# Substitutions in a minibinder against odorant binding protein 53

The starting design is an 88-residue helical minibinder that lays its fourth helix across a largely helical surface of odorant binding protein 53 from Pentatominae. All structures and binding outcomes here are computational estimates, and none has been measured.

Target sequence: MQDYRVFVLLYVVFALFLNESYGAEDQVECNDPNSFRVLERCCNNIPDEELLTEEDKAAGLMCDQTVFGNRTAPLTNEERLELYECMDECFYKATQLLTADMKLNETALIAEYDTPLENFPQWKEPMAKAVKTCIEKNVVLDVKPEAKCKSGAYQFSNCFGVNLYLNCPPENRKMDDECTKAREILEKC

Starting binder sequence: VSLEELFDVLKNSGPFSDQYDFLKDLYDEHKKKGYTLDDLKDLFKDYLDNTDFGGDDDDDDDFDEDFMRRRAKFFFQVFLKEVKKEEE

Folding the sequences together gives this model.
């Protein structure tokens, strides 16, 4: 008769299910792209509304229709990457963040945030630092030779996002244990 | 239409122009219940924090869900600007 063994097995399976769920949500690792999303959750009050100009709105709507409006589903991951690279390139071109020969415009990228951040001075240095870091990394070298849209705009946007959250001003940081632990780990990557 | 269902459209969507009326109807419905724009921003942030925008499958190391998060955030901000303009 296996009634005792069945009860123990069910209890063990239930406990393993709970632990697996909780463990998956709490892991932060340098080589997991989702780990830096934890820092996004831990950084408050990015002035998104103040960063969005009418020019940015118009460019984003136009590029979204141009790049996403003719999409047929489902897409492979390679096809999704092409959409992402071409969407960001369209946006950077339309907002004058590329040179005439379709290269990242370093002067324009540095200047992008000067005016909108006058009321949020704690963000000026973090954003400027993120831009400089991503210029210095020369992220266009990560673009594959066969890519359709080769400016590096997509790679720059990803680099900027990660570095912005790493540079979160101290007064904007959530100081709970999860956020403190995650920042300590990810700062050493 | 719930906020989660509408925000899910931003996750898998075609052009944003197809989604604006859904977001506007949802905002108007919640505004009648006393929700503010600040409440809606908080709900959207909670949605972004709890939603998987990409595969969590082990066989897709090159897929980057951060773009779709950026796109959803961008078009939510476009929506907020349009609502504020209409209320003027």
């Amino acid at each position: 008769m296996q009634d005792y063994r069945v009860f123990v097995l069910l209890y063990v399976v239930f406990a393993l299910f709970l632990n697996e769920s909780y463990g998956a949500e709490d892991q932060v690792e340098c080589n997991d792209p989702n780990s830096f999303r934890v820092l996004e959750r831990c950084c408050n009050n990015i002035p998104d509304e103040e960063l969005l100009t009418e020019e940015d709105k118009a460019a984003g709507l136009m590029c979204d229709q141009t790049v996403f409006g003719n999409r047929t589903a489902p897409l492979t991951n390679e096809e999704r990457l092409e959409l992402y690279e071409c969407m960001d390139e369209c946006f950077y071109k339309a907002t004058q963040l590329l040179t005439a020969d379709m290269k990242l415009n370093e002067t324009a990228l540095i200047a992008e945030y000067d005016t909108p951040l006058e009321n949020f001075p704690q963000w000026k240095e973090p954003m400027a630092k993120a831009v400089k870091t991503c210029i210095e990394k020369n992220v266009v070298l990560d673009v594959k030779p066969e890519a359709k849209c080769k400016s590096g705009a997509y790679q720059f946007s990803n680099c900027f996002g990660v570095n912005l959250y790493l540079n979160c001003p101290p007064e904007n940081r959530k100081m709970d244990d999860e956020c403190t632990k995650a920042r300590e780990i990810l700062e050493k990557c | 239409v719930s906020l989660e269902e509408l925000f899910d459209v931003l996750k898998n969507s075609g052009p944003f122009s197809d989604q604006y009326d859904f977001l506007k109807d949802l905002y108007d419905e919640h505004k009648k219940k006393g929700y503010t724009l600040d409440d809606l921003k908080d709900l959207f942030k909670d949605y972004l924090d709890n939603t998987d925008f990409g595969g969590d499958d082990d066989d897709d190391d090159d897929f980057d869900e951060d773009f779709m998060r950026r796109r959803a955030k961008f078009f939510f901000q476009v929506f907020l600007k349009e609502v504020k303009k209409e209320e003027e």

On helix 4, binder Phe63, Phe67, Phe74 and Phe75 supply nonpolar contacts, while binder Arg70 and Arg71 form salt bridges with target Asp88 and Asp64, respectively. Helices 1 and 3 add further contacts. This design serves as the current lead until a mutant improves on it, and each mutant is made from the lead.

## Aspartate in place of Pro15

What this substitution is predicted to do to binding is leave it about as it is. The helix 1 proline rests against target Gln65, Phe68 and Gly69, whereas aspartate only grazes Gln65. The binder shifts, and new contacts from its Phe63 and Phe74 may offset the losses. Proline stays.

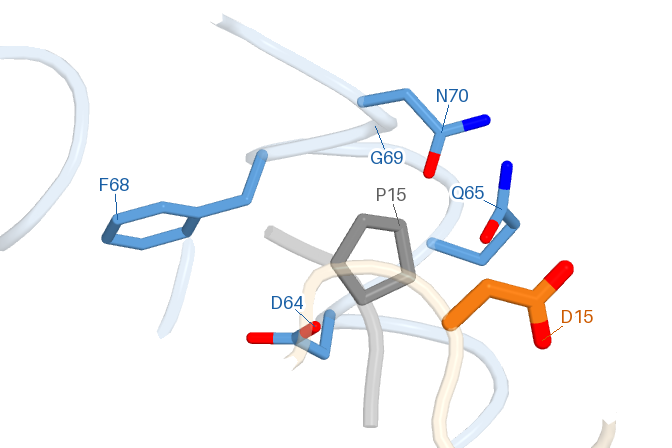
Aspartate (orange) in place of Pro15 (gray), with target residues including Gln65, Phe68 and Gly69 in blue. These views use one predicted model apiece and draw its polar contacts as dashes; only those that persist from model to model count as bonds in the text.

## Tyrosine in place of Arg71 and histidine in place of Phe74

The binder bearing both substitutions is predicted to hold the target far less well than the current lead. Binder Arg71 originally pairs with target Asp64, and binder Phe74 nestles among target Leu52, Asp56, Gly60 and Phe91. The mutant cannot be placed reliably and is dropped. Losing the charge or the hydrophobic ring could each be responsible.

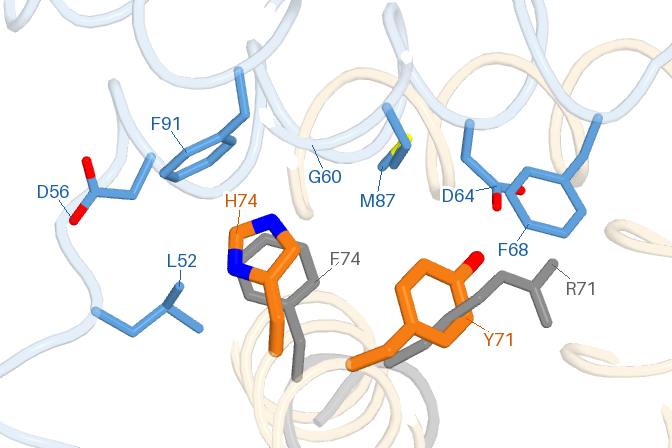
Tyr71 and His74 overlaid on the earlier pose, with target Leu52, Asp64, Phe68 and Phe91.

## Aspartate in place of Arg69

Computed binding by this mutant trails that of the current lead. The arginine lies near the like-charged target Arg37, yet aspartate finds no lasting partner. The pose moves, and binder Glu65 loses its salt bridge to that arginine. Another acid on an already acidic stretch of helix may disturb its placement. Arginine stays.

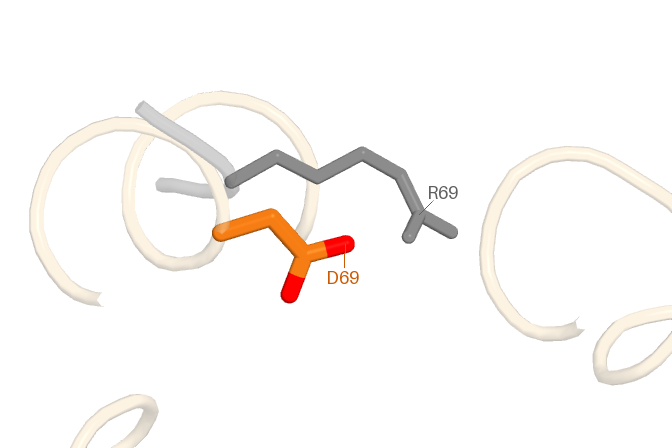
Aspartate in place of Arg69, with the old binder overlaid on the new pose and no target residue near enough to draw.

## Tyrosine in place of Phe67

This mutant, set against the current lead, is a stronger predicted binder. The ring keeps its contacts with target Phe68, Tyr84, Met87 and Tyr154, though not Asp88. Tyrosine preserves the aromatic bulk suited to these neighbors, but no new hydrogen bond appears to explain the gain. The mutant becomes the current lead.

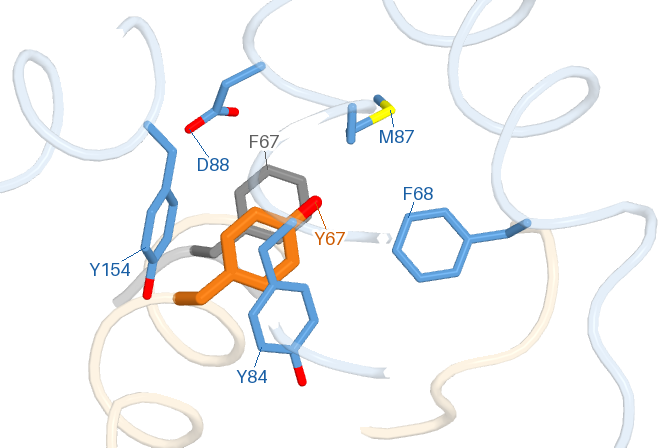
Tyrosine in place of Phe67, among target Phe68, Tyr84, Met87, Asp88 and Tyr154.

## Glutamate in place of Asp49

Under this substitution, the interface is expected to become neither stronger nor weaker. The longer helix 3 side chain trades contact with target Arg41 for a salt bridge with target Lys174, apparently an even exchange. The lead is unchanged.

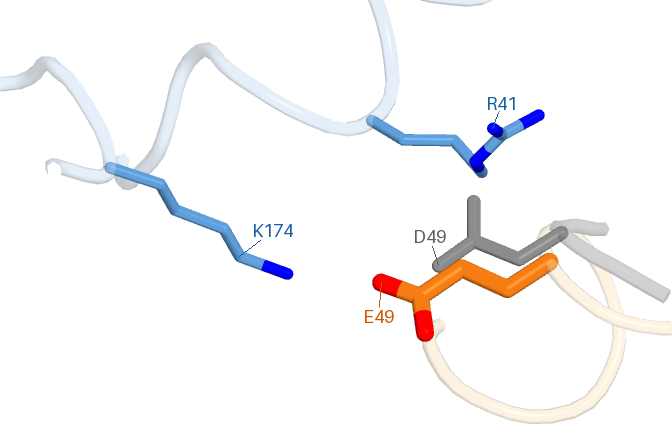
Glutamate in place of Asp49, with target Arg41 and Lys174.

## Aspartate in place of Glu4 and histidine in place of Tyr67

What this pair does to predicted binding is weaken it greatly. No dependable pose emerges, and the pair is discarded. Binder Glu4 has no lasting target contact, so suspicion falls on the smaller, more polar ring at position 67, although the two effects are not separated.

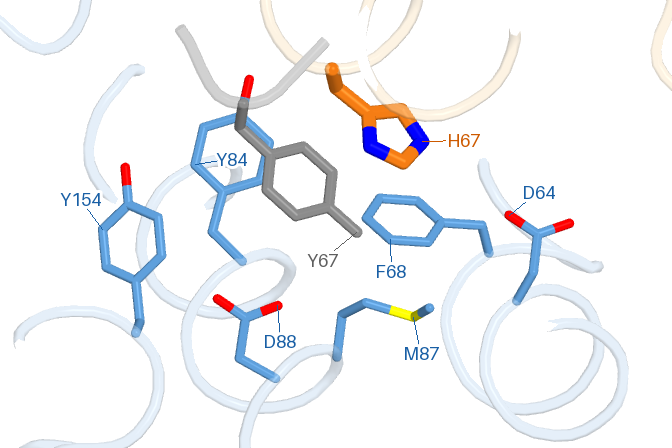
Histidine in place of Tyr67, with target Phe68, Tyr84, Met87 and Tyr154.

## Histidine in place of Lys41, glutamate in place of Asp49 and glutamine in place of Arg70

The binder bearing these substitutions is modelled to stick about as well as the current lead. Binder His41 replaces a salt bridge to target Glu49 with a hydrogen bond, while the binder's own Glu49 has no steady partner. Binder position 70 gives up target Asp88 and Asn158 for a hydrogen bond to target Glu40. The pose shifts, and new backbone hydrogen bonds may compensate. None of the three is kept.

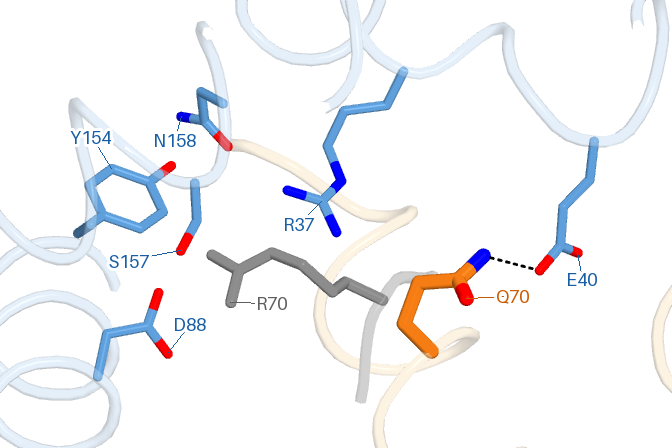
Glutamine in place of Arg70, with target Glu40, Asp88 and Asn158.

## Glutamate in place of Asp66

Predicted binding by this mutant resembles that of the current lead. Aspartate skims target Pro33 and Arg37, and glutamate skims only Pro33. With the charge conserved and contact so light, the extra length seems to matter little. Aspartate stays.

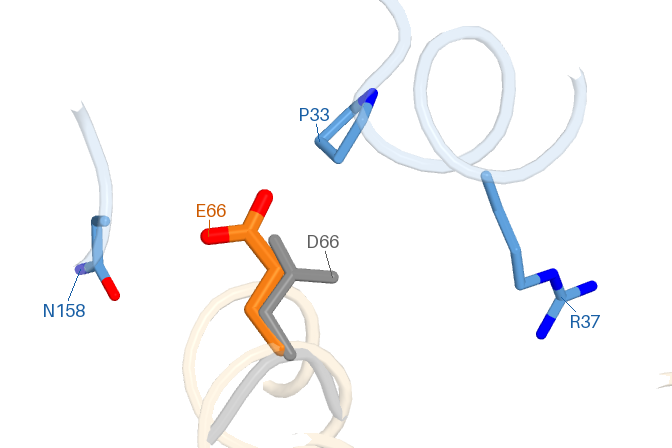
Glutamate in place of Asp66, with target Pro33, Arg37 and Asn158.

## Isoleucine in place of Tyr67

Set against the current lead, this mutant is computed to be a far weaker binder. Isoleucine still reaches target Tyr84 but loses Phe68, Met87 and Tyr154, and the binder shifts. Hydrophobicity alone appears insufficient, probably because a short, branched chain cannot span the site as a ring does. Tyrosine stays.

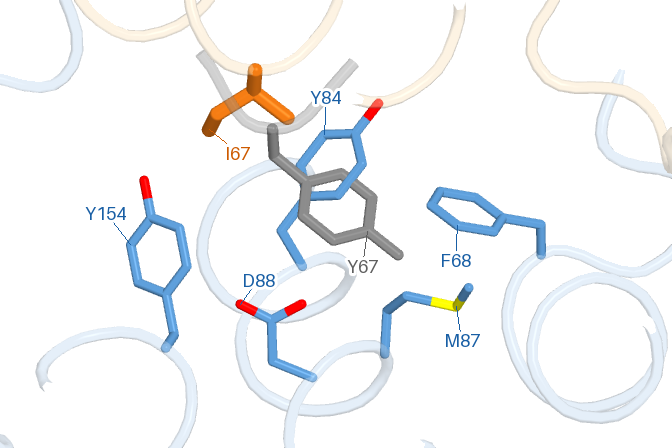
Isoleucine in place of Tyr67, with target Phe68, Tyr84, Met87 and Tyr154.

## Valine in place of Phe75

With this substitution, the interface is expected to weaken. Phenylalanine covers target Gly60, Leu61 and Asp64, while valine makes no sustained contact. Glycine leaves a hollow on a helix surface, and valine is probably too short to fill it. Phenylalanine stays.

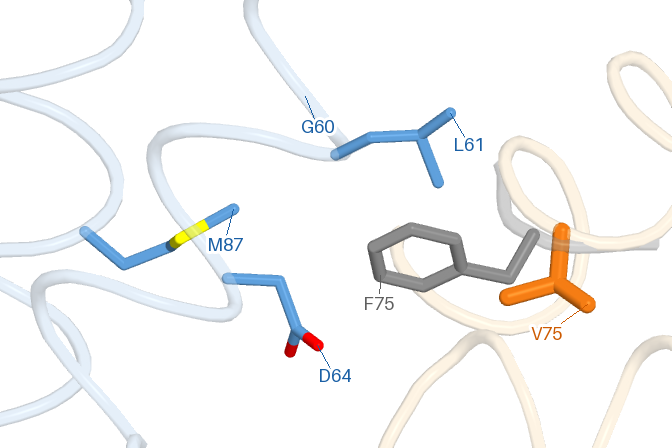
Valine in place of Phe75, with target Gly60, Leu61, Asp64 and Met87.

## Threonine in place of Asp52, valine in place of Phe63 and leucine in place of Gln77

The predicted effect of these substitutions is to strengthen binding. Binder position 52, in a loop, has no steady contact before or after. Binder Val63 keeps target Tyr84 but gives up Asn77, Arg80 and Leu81, and binder Leu77 touches target Asp48 as glutamine does. These contacts do not explain the gain, and no single change can be credited. All three pass into the current lead.

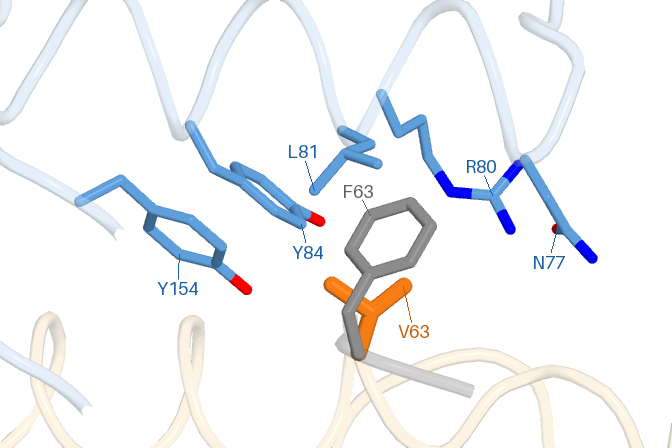
Valine in place of Phe63, with target Asn77, Arg80, Leu81 and Tyr84.

## Lysine in place of Pro15

The binder bearing this lysine is predicted to stick less well than the current lead. Proline's contacts with target Gln65 and Phe68 give way to glancing ones with target Arg71 and Thr72. The pose shifts, and binder Phe16 loses target Leu61 and Asp64. Since aspartate is tolerated here in the starting design, positive charge near target Arg71 may be the difficulty. Proline stays.

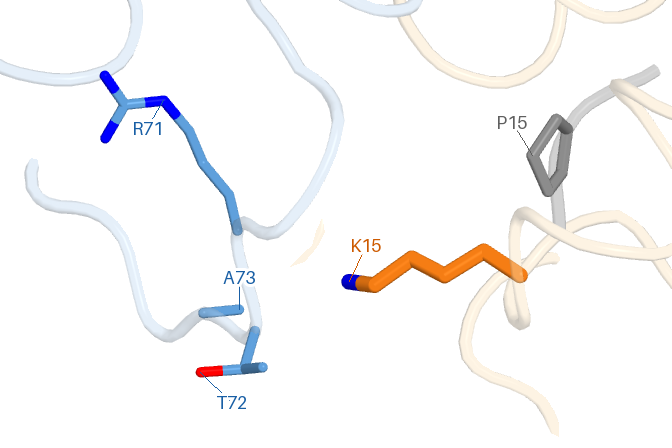
Lysine in place of Pro15, with the old binder overlaid on the new pose beside target Arg71, Thr72 and Ala73.

## Lysine in place of Glu4 and proline in place of Asp18

Modelled binding by this mutant surpasses that of the current lead. Neither new side chain holds the target, and of the old pair only Asp18 brushes it, at Gln65. The binder resettles: its Val1 meets target Lys57 and Ala58 and its Val9 meets target Leu61, while its Ser13, Pro15 and Phe16 lose earlier contacts. A stiffer loop, the altered charge or both may favor this arrangement. Both substitutions are carried forward.

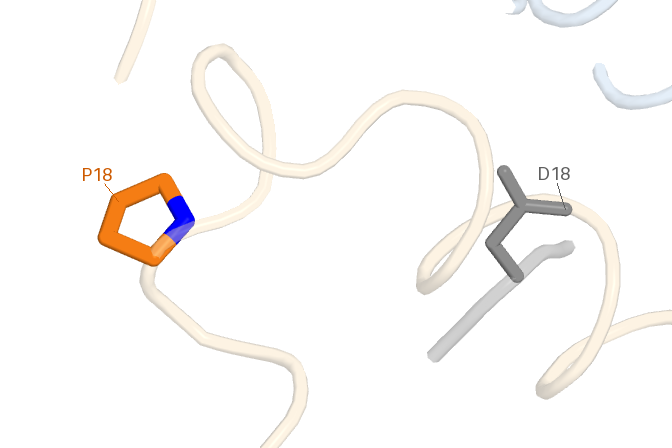
Proline in place of Asp18, with the old binder overlaid on the new pose and no target residue within drawing range.

## Lysine in place of Arg70

Compared with the current lead, this mutant is a far weaker predicted binder. Arginine's salt bridge to target Asp88 dwindles to faint contact with Asp88, Ser157 and Asn158, and a shift in pose undoes the new contacts of binder Val1 and Val9. Lysine may lack the reach and hydrogen-bonding geometry for this bridge. The earlier glutamine mutant manages without it, but has another partner and other substitutions. Arginine stays.

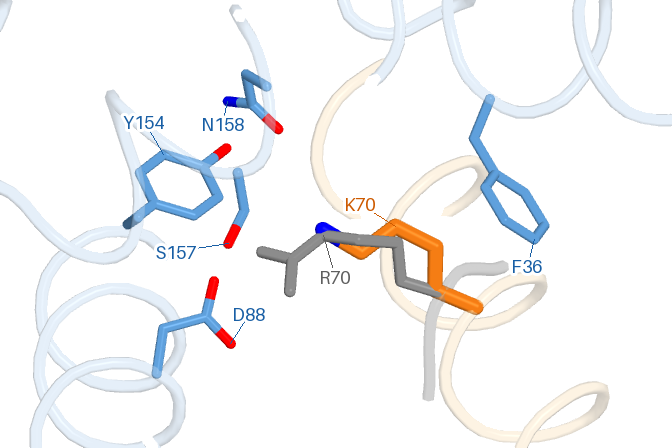
Lysine in place of Arg70, with target Asp88, Ser157 and Asn158.

## Glutamine in place of Arg69

Under this substitution, predicted interface strength stays about the same. Glutamine removes the like charge beside target Arg37 and makes only slight contact with it. Together with the aspartate result, this suggests that the repulsion costs little. The lead is unchanged.

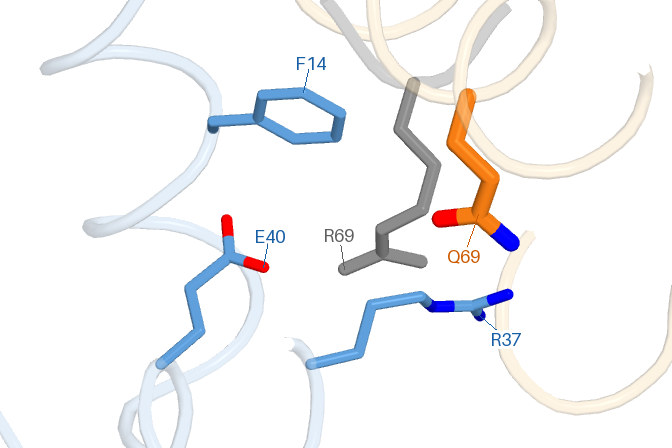
Glutamine in place of Arg69, with target Phe14, Arg37 and Glu40.

## The final design and what the target wants

The best design overall carries Lys4, Pro18, Thr52, Val63, Tyr67 and Leu77. Its interface is confidently modelled, and it is predicted to bind far better than the starting design.

Final binder sequence: VSLKELFDVLKNSGPFSPQYDFLKDLYDEHKKKGYTLDDLKDLFKDYLDNTTFGGDDDDDDDVDEDYMRRRAKFFFLVFLKEVKKEEE

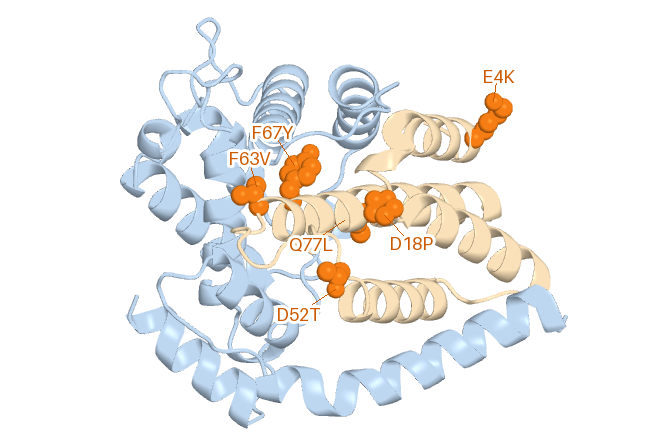
The final complex, with the target pale blue, the binder pale orange and side chains that differ from the start as orange spheres.

The predictions favor an interface carried by binder helix 4. Position 67 wants a large aromatic ring, preferably tyrosine, beside target Tyr84 and Tyr154. Position 75 wants enough bulk to reach target Gly60 and Leu61, and position 70 favors arginine over lysine opposite target Asp88. Binder Arg71 and Phe74, tested only together, are best retained as a salt-bridging cation and a hydrophobic ring. The other retained substitutions are supported only in their groups: Thr52 with Val63 and Leu77, and Lys4 with Pro18.

On the binder, the predictions disfavor small branched side chains at 67 and 75, lysine at 15 or 70, and aspartate at 69, while tolerating glutamate at 49 or 66 and glutamine at 69.